The target is a flavin reductase family protein from Thermotogota.

Target sequence: MQPLDMKKQFGIFPMPIVVIGTLHGTKVNFMTAAWAVQVDHNPPMVGMALSKDHLTSANIKTAGWFSINIPTADHVVATDYVGIHSGSETDKSNAFPVFYSRQKKAPMIEGCALSMECRLVQTFEINSDPFFIGKIEALFANGNYLTDDKPDFSKMPPLLYCSTDGSYWQVGERVAKAWSVGRKKDD

Starting minibinder: MVKLVERKGNTVVLQDEESGNLFIIADVKDDELLEEVLEFFDEVAKQYREQGKKGILYFRIVD

Modelled complex:
């Protein structure tokens, strides 16, 4: 083990990539994020750290709703595009095909592996940047990526982001069954 | 104002009378949802006029 310079390398990697959808009125915006996490399961809740300077952050605070969309490798170009460009300077509404739930609270991406419509329930400030907590109010899956009505990771591997060199990756081979491989015989 | 100009099965075509923009909305399964869609896309159409956008746009409602 050797030390690294924390000014050059920091944080957890790889990170799953998501695309956040927001509305300002009915104006659609998308932004790529690497700092989203599941924070509860009953009710299902997510957390995400964003910059206070992002249009997405302002839209979440104003509207109280956002979407989380799980892209696959087929989305990598559009995912990178909305991560590069500011929604305040570039109209990103055409970057992805959009669908809505009946409630129409946030734009979701048609063809992603999963899409979630989330209601903002709490905001924390961490060094002046927001950490948003949202409740997942609706969850949608791409039917092409299901097996027995469940998301099938072998059909829809998510994008991973490696901050060490700014690269996108796919997952490798399945290595073991969780909650099983660590059990002793006759446990 | 958007106006319903075609309904084929569960697909509706709305036209913004002021700009001529078309909004094609899939999976509008009942008349109550159609009423909600008309209200929502009236605001979408206003947003498009304010931005100077023109075209034909596709959406889906998943219920």
């Amino acid at each position: 083990m050797q030390p690294l310079d924390m000014k050059k390398q920091f944080g957890i990697f790889p990170m799953p990539i998501v695309v956040i959808g927001t509305l300002h009125g009915t104006k659609v915006n998308f932004m790529t994020a690497a700092w989203a996490v599941q924070v509860d399961h009953n009710p299902p809740m997510v957390g995400m750290a964003l910059s206070k300077d992002h249009l997405t952050s302002a839209n979440i605070k104003t509207a109280g709703w956002f979407s989380i969309n799980i892209p696959t490798a087929d989305h990598v170009v559009a995912t990178d595009y909305v991560g590069i460009h500011s929604g305040s300077e570039t109209d990103k509404s055409n970057a992805f095909p959009v669908f809505y739930s009946r409630q129409k609270k946030a734009p979701m991406i048609e063809g992603c592996a999963l899409s979630m419509e989330c209601r903002l329930v709490q905001t924390f400030e961490i060094n002046s940047d927001p950490f948003f907590i949202g409740k997942i109010e609706a969850l949608f899956a791409n039917g092409n990526y299901l097996t027995d009505d469940k998301p099938d990771f072998s059909k829809m591997p998510p994008l991973l982001y490696c901050s060490t060199d700014g690269s996108y990756w796919q997952v490798g081979e399945r290595v073991a069954k969780a909650w099983s491989v660590g059990r002793k015989k006759d446990d | 104002m958007v106006k319903l100009v075609e309904r084929k099965g569960n697909t509706v075509v709305l036209q913004d009378e002021e700009s001529g923009n078309l909004f094609i909305i899939a999976d509008v399964k009942d008349d109550e949802l159609l009423e909600e869609v008309l209200e929502f896309f009236d605001e979408v159409a206003k947003q498009y006029r304010e931005q100077g956008k023109k075209g034909i746009l596709y959406f889906r409602i998943v219920d």

All structures here were computed, and every change in binding is a prediction rather than a measurement.

The first trial changed the binder's glutamine 47 to threonine, which came out ahead in the prediction. The glutamine, on helix 1, had rested against the target's Lys27. Threonine kept that contact and added a hydrogen bond to the target's Thr26, so a short side chain with both a hydroxyl and a methyl group seemed to suit the spot. This became the best design so far.

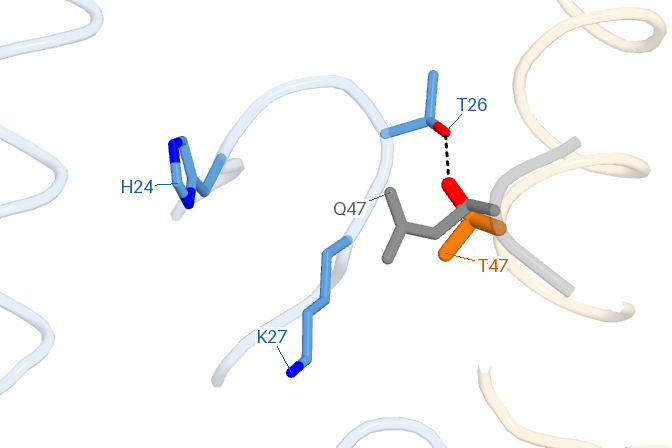
Glutamine 47 to threonine beside the target's Thr26 and Lys27, with the old side chain gray, the new one orange and target residues blue. In every panel, a dashed line is a polar contact in that particular model; the description keeps to bonds found in a majority of the models.

Changing phenylalanine 40 to tyrosine, also on helix 1, gave a large predicted loss. The phenylalanine had lain against the target's Thr26, Tyr100 and Lys104, whereas tyrosine no longer touched Tyr100. The added hydroxyl found no hydrogen bond across the interface and may have been hard to accommodate.

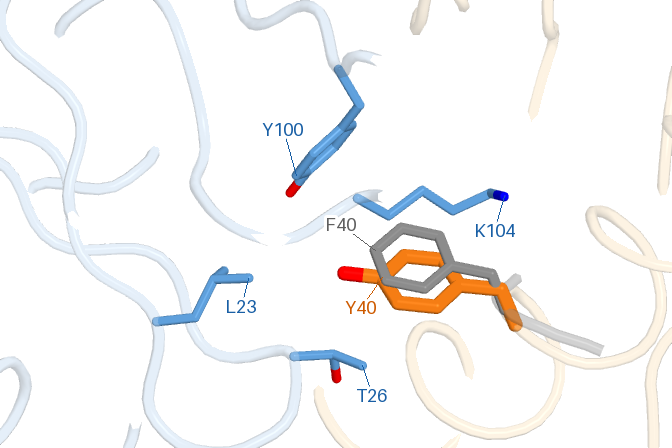
Phenylalanine 40 to tyrosine, with the target's Leu23, Thr26, Tyr100 and Lys104.

Leucine 33 to methionine outperformed the best design so far in silico and was kept. Both side chains packed from helix 1 against the target's Arg102. The surroundings shifted, however: the binder's Ile61 came into contact with Arg102, while its Asp30 and Glu36 gave up salt bridges to Arg102 and the target's Lys104, respectively. Flexible, unbranched methionine may have let the binder settle more closely around the arginine's hydrocarbon stem.

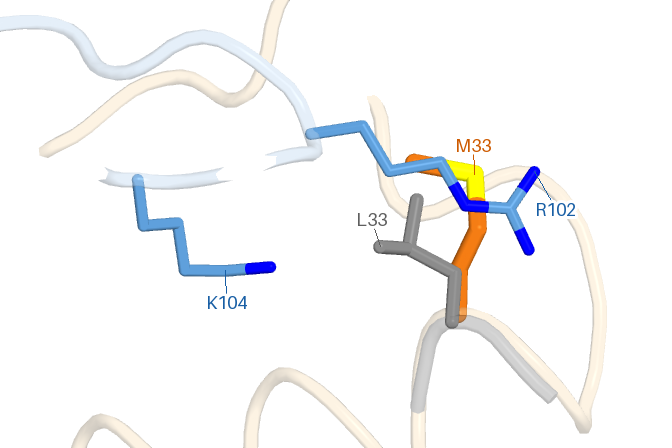
Leucine 33 to methionine near the target's Arg102 and Lys104.

The next trial combined glutamate 32 to alanine, glutamate 43 to arginine, valine 44 to leucine and arginine 60 to tyrosine, and was expected to be a much weaker binder. Glu32 and Arg60 had formed salt bridges with the target's Arg102 and Glu110, which neither replacement could supply, while Glu43 and Val44 had both met its Thr26. The variant could not be placed reliably on the target, and no single mutation could be blamed.

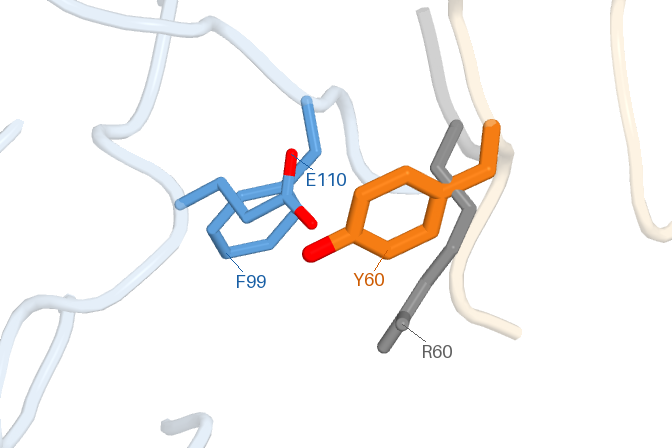
Arginine 60 to tyrosine, with the target's Phe99 and Glu110.

Phenylalanine 40 to tryptophan fell far behind in the prediction. The larger ring retained the contacts with the target's Thr26, Tyr100 and Lys104 and even reached Leu23, so lost contacts did not explain the result. Tyrosine and tryptophan both add bulk and a polar group, suggesting that this site preferred the size and purely hydrocarbon ring of phenylalanine.

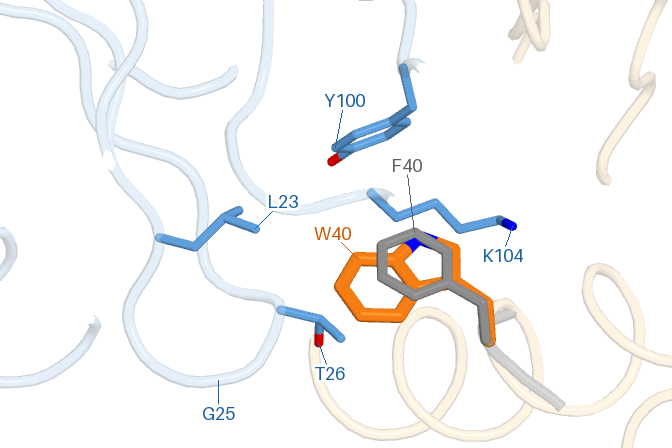
Phenylalanine 40 to tryptophan among the target's Leu23, Thr26, Tyr100 and Lys104.

Glutamate 32 to proline left predicted binding about the same. The helix 1 glutamate's salt bridge to the target's Arg102 gave way to a glancing contact. That bridge was apparently dispensable, perhaps because the binder's Glu36 and Asp63 also paired with the arginine. The best design so far kept its glutamate.

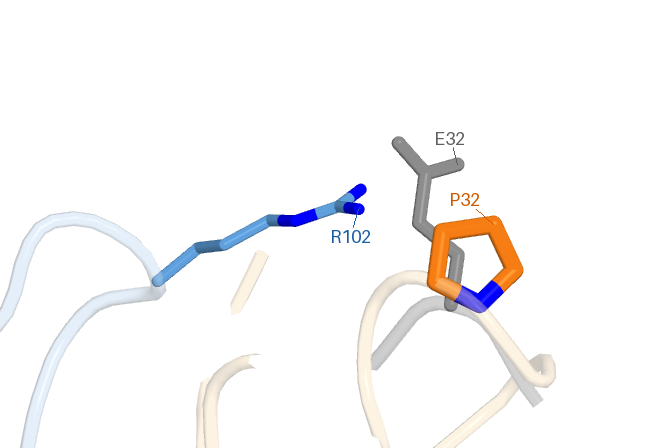
Glutamate 32 to proline next to the target's Arg102.

With aspartate 42 to serine, expected affinity was again essentially unchanged. Neither residue at this helix 1 position made lasting contact with the target, which fitted the indifference to losing a charge. The mutation was not adopted at this point.

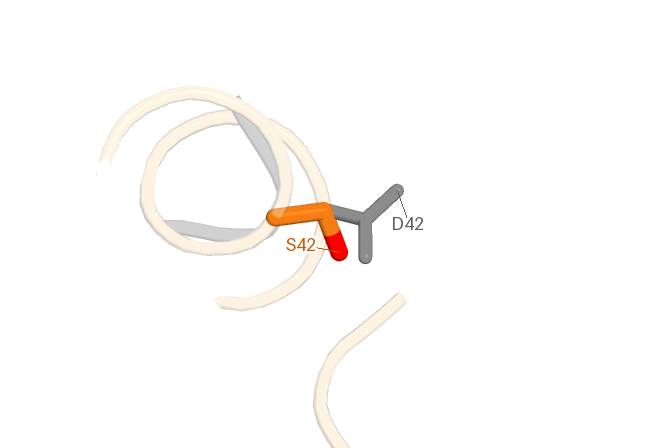
Aspartate 42 to serine, with no target residue near enough to be drawn.

Threonine 47 to aspartate underperformed in silico. Like threonine, aspartate hydrogen-bonded to the target's Thr26 and lay against Lys27, and it added a bond to the Thr26 backbone. It formed no salt bridge with the lysine, though, so the cost of stripping water from a charged group may have outweighed the extra bond. Threonine stayed.

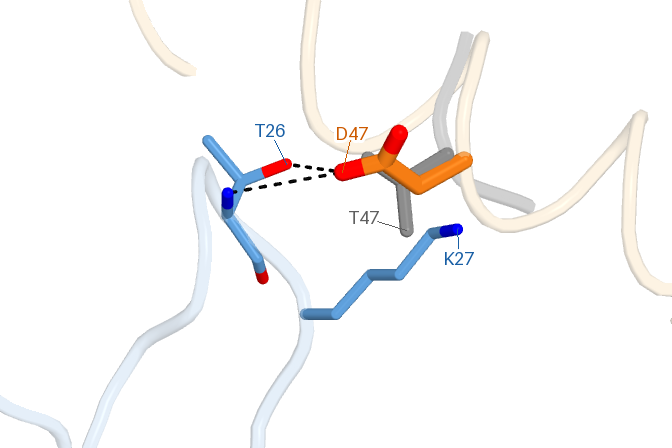
Threonine 47 to aspartate beside the target's Thr26 and Lys27.

Alanine 26 to glutamate, aspartate 42 to serine, glutamine 51 to aspartate and leucine 57 to methionine together produced a predicted gain. The binder's positions 26 (strand 3), 42 (helix 1) and 57 (strand 4) had no persistent target contact before or after. Gln51, on helix 1, had only grazed the target's Lys27 and Asp91, whereas aspartate formed a salt bridge with Lys27, albeit close to the like charge of Asp91. That bridge was a plausible source of the gain, but it was never tested alone. All four mutations were carried into the best design so far.

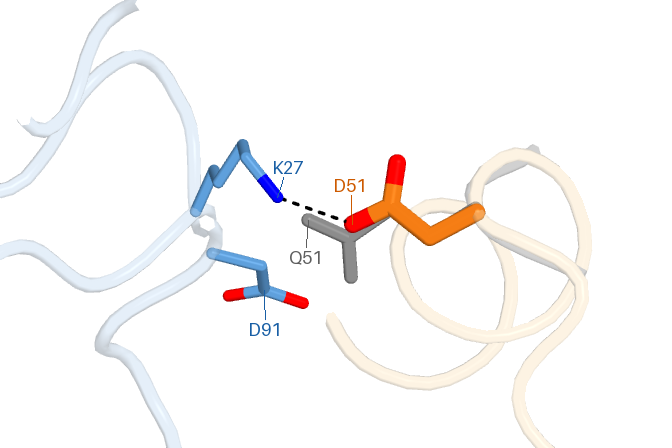
Glutamine 51 to aspartate, with the target's Lys27 and Asp91.

Methionine 33 to aspartate was expected to reduce affinity sharply. The aspartate still touched the target's Arg102 and now formed a salt bridge with it. Elsewhere, the binder's Glu36 regained its bridge to the target's Lys104 and its Phe41 reached Tyr100, while its Asp63 stopped packing against Arg102. Since leucine and methionine both fared better, position 33 probably needed a nonpolar side chain more than the arginine needed another acid.

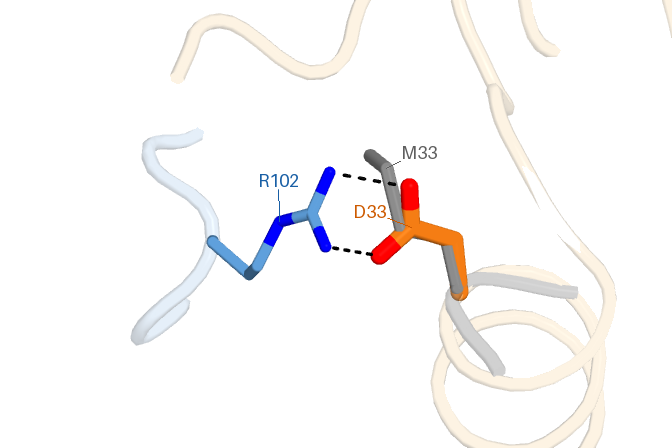
Methionine 33 to aspartate against the target's Arg102.

Aspartate 63 to histidine, at the binder's C-terminus, came out behind in the prediction. Histidine still leaned on the target's Arg102 but could not maintain the salt bridge, and the neighboring binder residue Val62 lost its backbone hydrogen bond to that arginine. The aspartate may therefore have helped hold the end of strand 4 against the target.

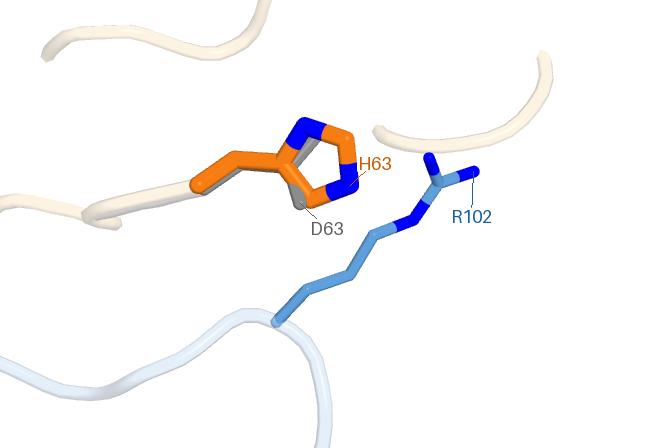
Aspartate 63 to histidine beside the target's Arg102.

A trial combining phenylalanine 40 to tyrosine, tyrosine 58 to histidine, arginine 60 to lysine and valine 62 to proline gave a heavy predicted loss, with no dependable bound arrangement. On strand 4, Tyr58 had only brushed the target's Val98, but Arg60 and Val62 had paired backbone to backbone with its Tyr100, and Val62 also with Arg102. Proline lacks the amide hydrogen for such pairing. Still, Tyr40 had been very costly alone, so the proline's share was unknown.

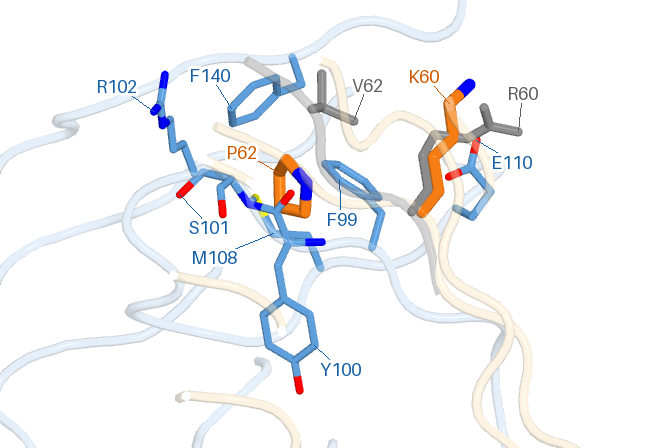
Valine 62 to proline and arginine 60 to lysine, laid onto the earlier design's pose, with the target's Phe99 to Arg102, Glu110 and Phe140.

Aspartate 30 to serine, methionine 33 to aspartate, threonine 47 to aspartate and lysine 53 to arginine jointly underperformed by a wide margin in silico. Ser30, in a loop, lost a faint contact with the target's Arg102. Asp33 traded packing on that arginine for a salt bridge, while the binder's Asp63 lost its own. Asp47 bonded to the target's Thr26 but left Lys27. In another loop, Arg53 kept the hydrogen bond to the target's Ser93 and added one to Asn94, but gave up the salt bridge to Asp91. Asp33 and Asp47 had each been unfavorable alone, so little could be concluded about the other mutations.

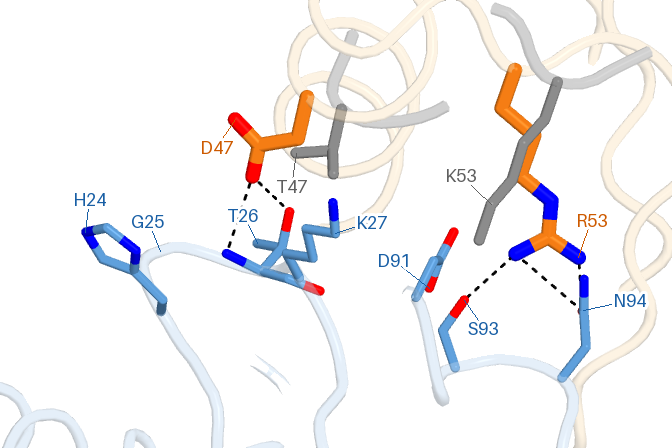
Lysine 53 to arginine and threonine 47 to aspartate, with the target's Thr26, Lys27, Asp91, Ser93 and Asn94.

The variant with glutamate 36 to phenylalanine, glutamate 43 to arginine, valine 44 to serine and aspartate 63 to phenylalanine was expected to be a far weaker binder. It removed acids that had paired with the target's Arg102, at positions 36 and 63, and altered the helix face meeting its Thr26, at 43 and 44. Its position on the target was too uncertain to show which change mattered.

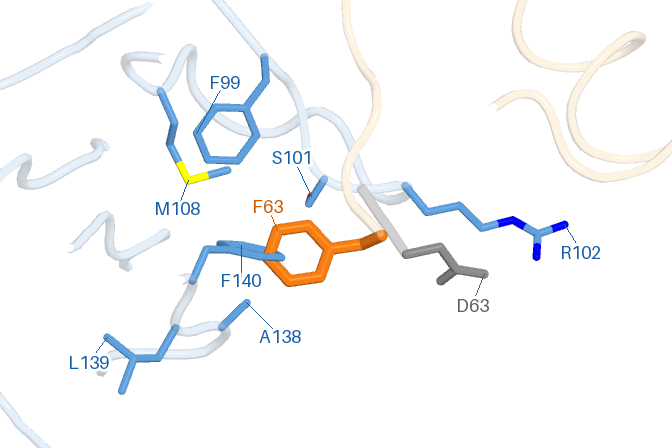
Aspartate 63 to phenylalanine, laid onto the earlier design's pose, near the target's Phe99, Arg102 and Phe140.

Valine 44 to glutamine brought a large predicted loss. Glutamine preserved valine's contact with the target's Thr26 and added a hydrogen bond to its backbone. However, the binder's Phe40 lost its packing on Thr26 and Glu43 its hydrogen bond there, while Thr47 and Phe41 picked up contacts with the target's Thr26 and Tyr100, respectively. The longer, polar side chain seemed to have disturbed how helix 1 sat against this loop.

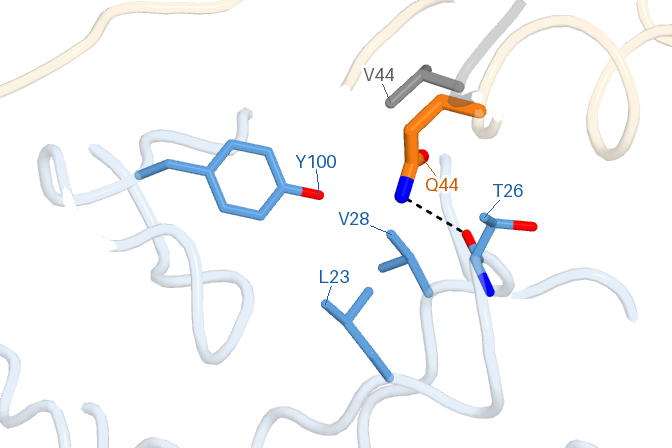
Valine 44 to glutamine among the target's Leu23, Thr26, Val28 and Tyr100.

Glutamate 32 to tyrosine, glutamate 36 to aspartate, tyrosine 48 to leucine and phenylalanine 59 to tryptophan came out far behind in the prediction. The glutamates had paired with the target's Arg102, Tyr48 had skimmed its Asn94, and Phe59, on strand 4, had rested on its Val98 and Tyr100. A shortened acid or an oversized ring might have been responsible, but no trustworthy complex emerged to tell.

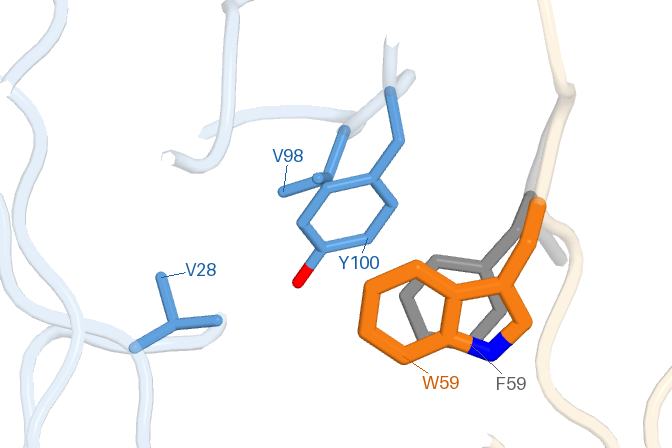
Phenylalanine 59 to tryptophan, with the target's Val28, Val98 and Tyr100.

Together, glutamate 32 to tyrosine, glutamate 36 to serine, valine 37 to aspartate and threonine 47 to tyrosine were expected to reduce affinity greatly. These helix 1 mutations removed acidic partners of the target's Arg102, put a charge where valine had lightly touched its Lys104, and placed a large ring where threonine had fitted against its Thr26 and Lys27. The binding mode was again unresolved, and the effects could not be separated.

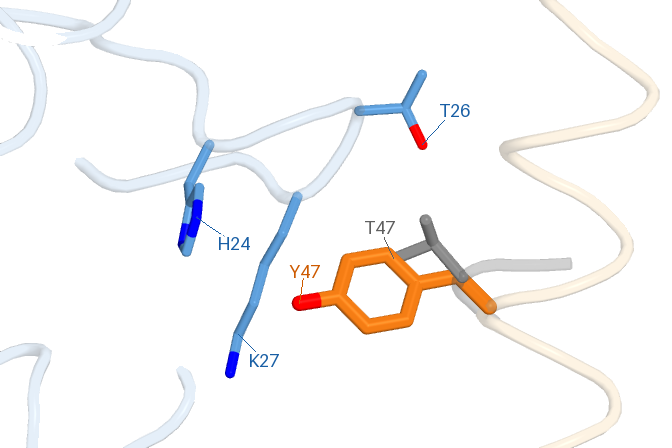
Threonine 47 to tyrosine beside the target's His24, Thr26 and Lys27.

The best design overall carried Glu26, Met33, Ser42, Thr47, Asp51 and Met57. It came out far ahead of the starting binder in the prediction, with a confidently modelled interface.

Final sequence: MVKLVERKGNTVVLQDEESGNLFIIEDVKDDEMLEEVLEFFSEVAKTYREDGKKGIMYFRIVD

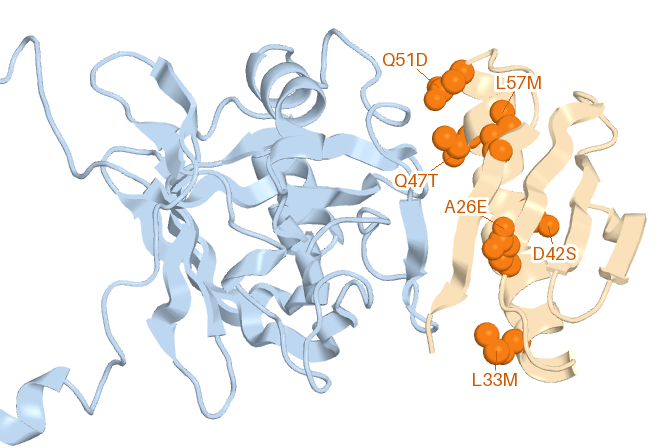
The final complex, with the target pale blue, the binder pale orange and side chains that differ from the start shown as orange spheres.

Against this target, the predictions favored a binder that laid a strand alongside the target's Val98 to Arg102 and a helix against its Thr26 and Lys27. On the strand, the binder's Arg60 and Val62 supplied backbone pairing, with Arg60 also bridging to the target's Glu110. The binder's Phe59 covered the target's Val98 and Tyr100, and Val62 covered Phe99 and Phe140, although these strand positions were never tested singly. The target's Arg102 was best served by nonpolar packing from Met33 and Ile61 together with nearby acids, of which Asp63 mattered and Glu32 could be spared.

Along the binder's helix, the predictions favored phenylalanine at 40, compact nonpolar valine at 44 and small, neutral threonine at 47. Asp51 and Lys53 offered complementary charges to the target's Lys27 and Asp91, though their individual worth was not established. The choices to avoid were larger rings at 40, aspartate at 33 or 47, glutamine at 44 and histidine at 63. An extra hydrogen bond or salt bridge did not improve predicted binding when it came at the expense of a well-fitted, uncharged side chain.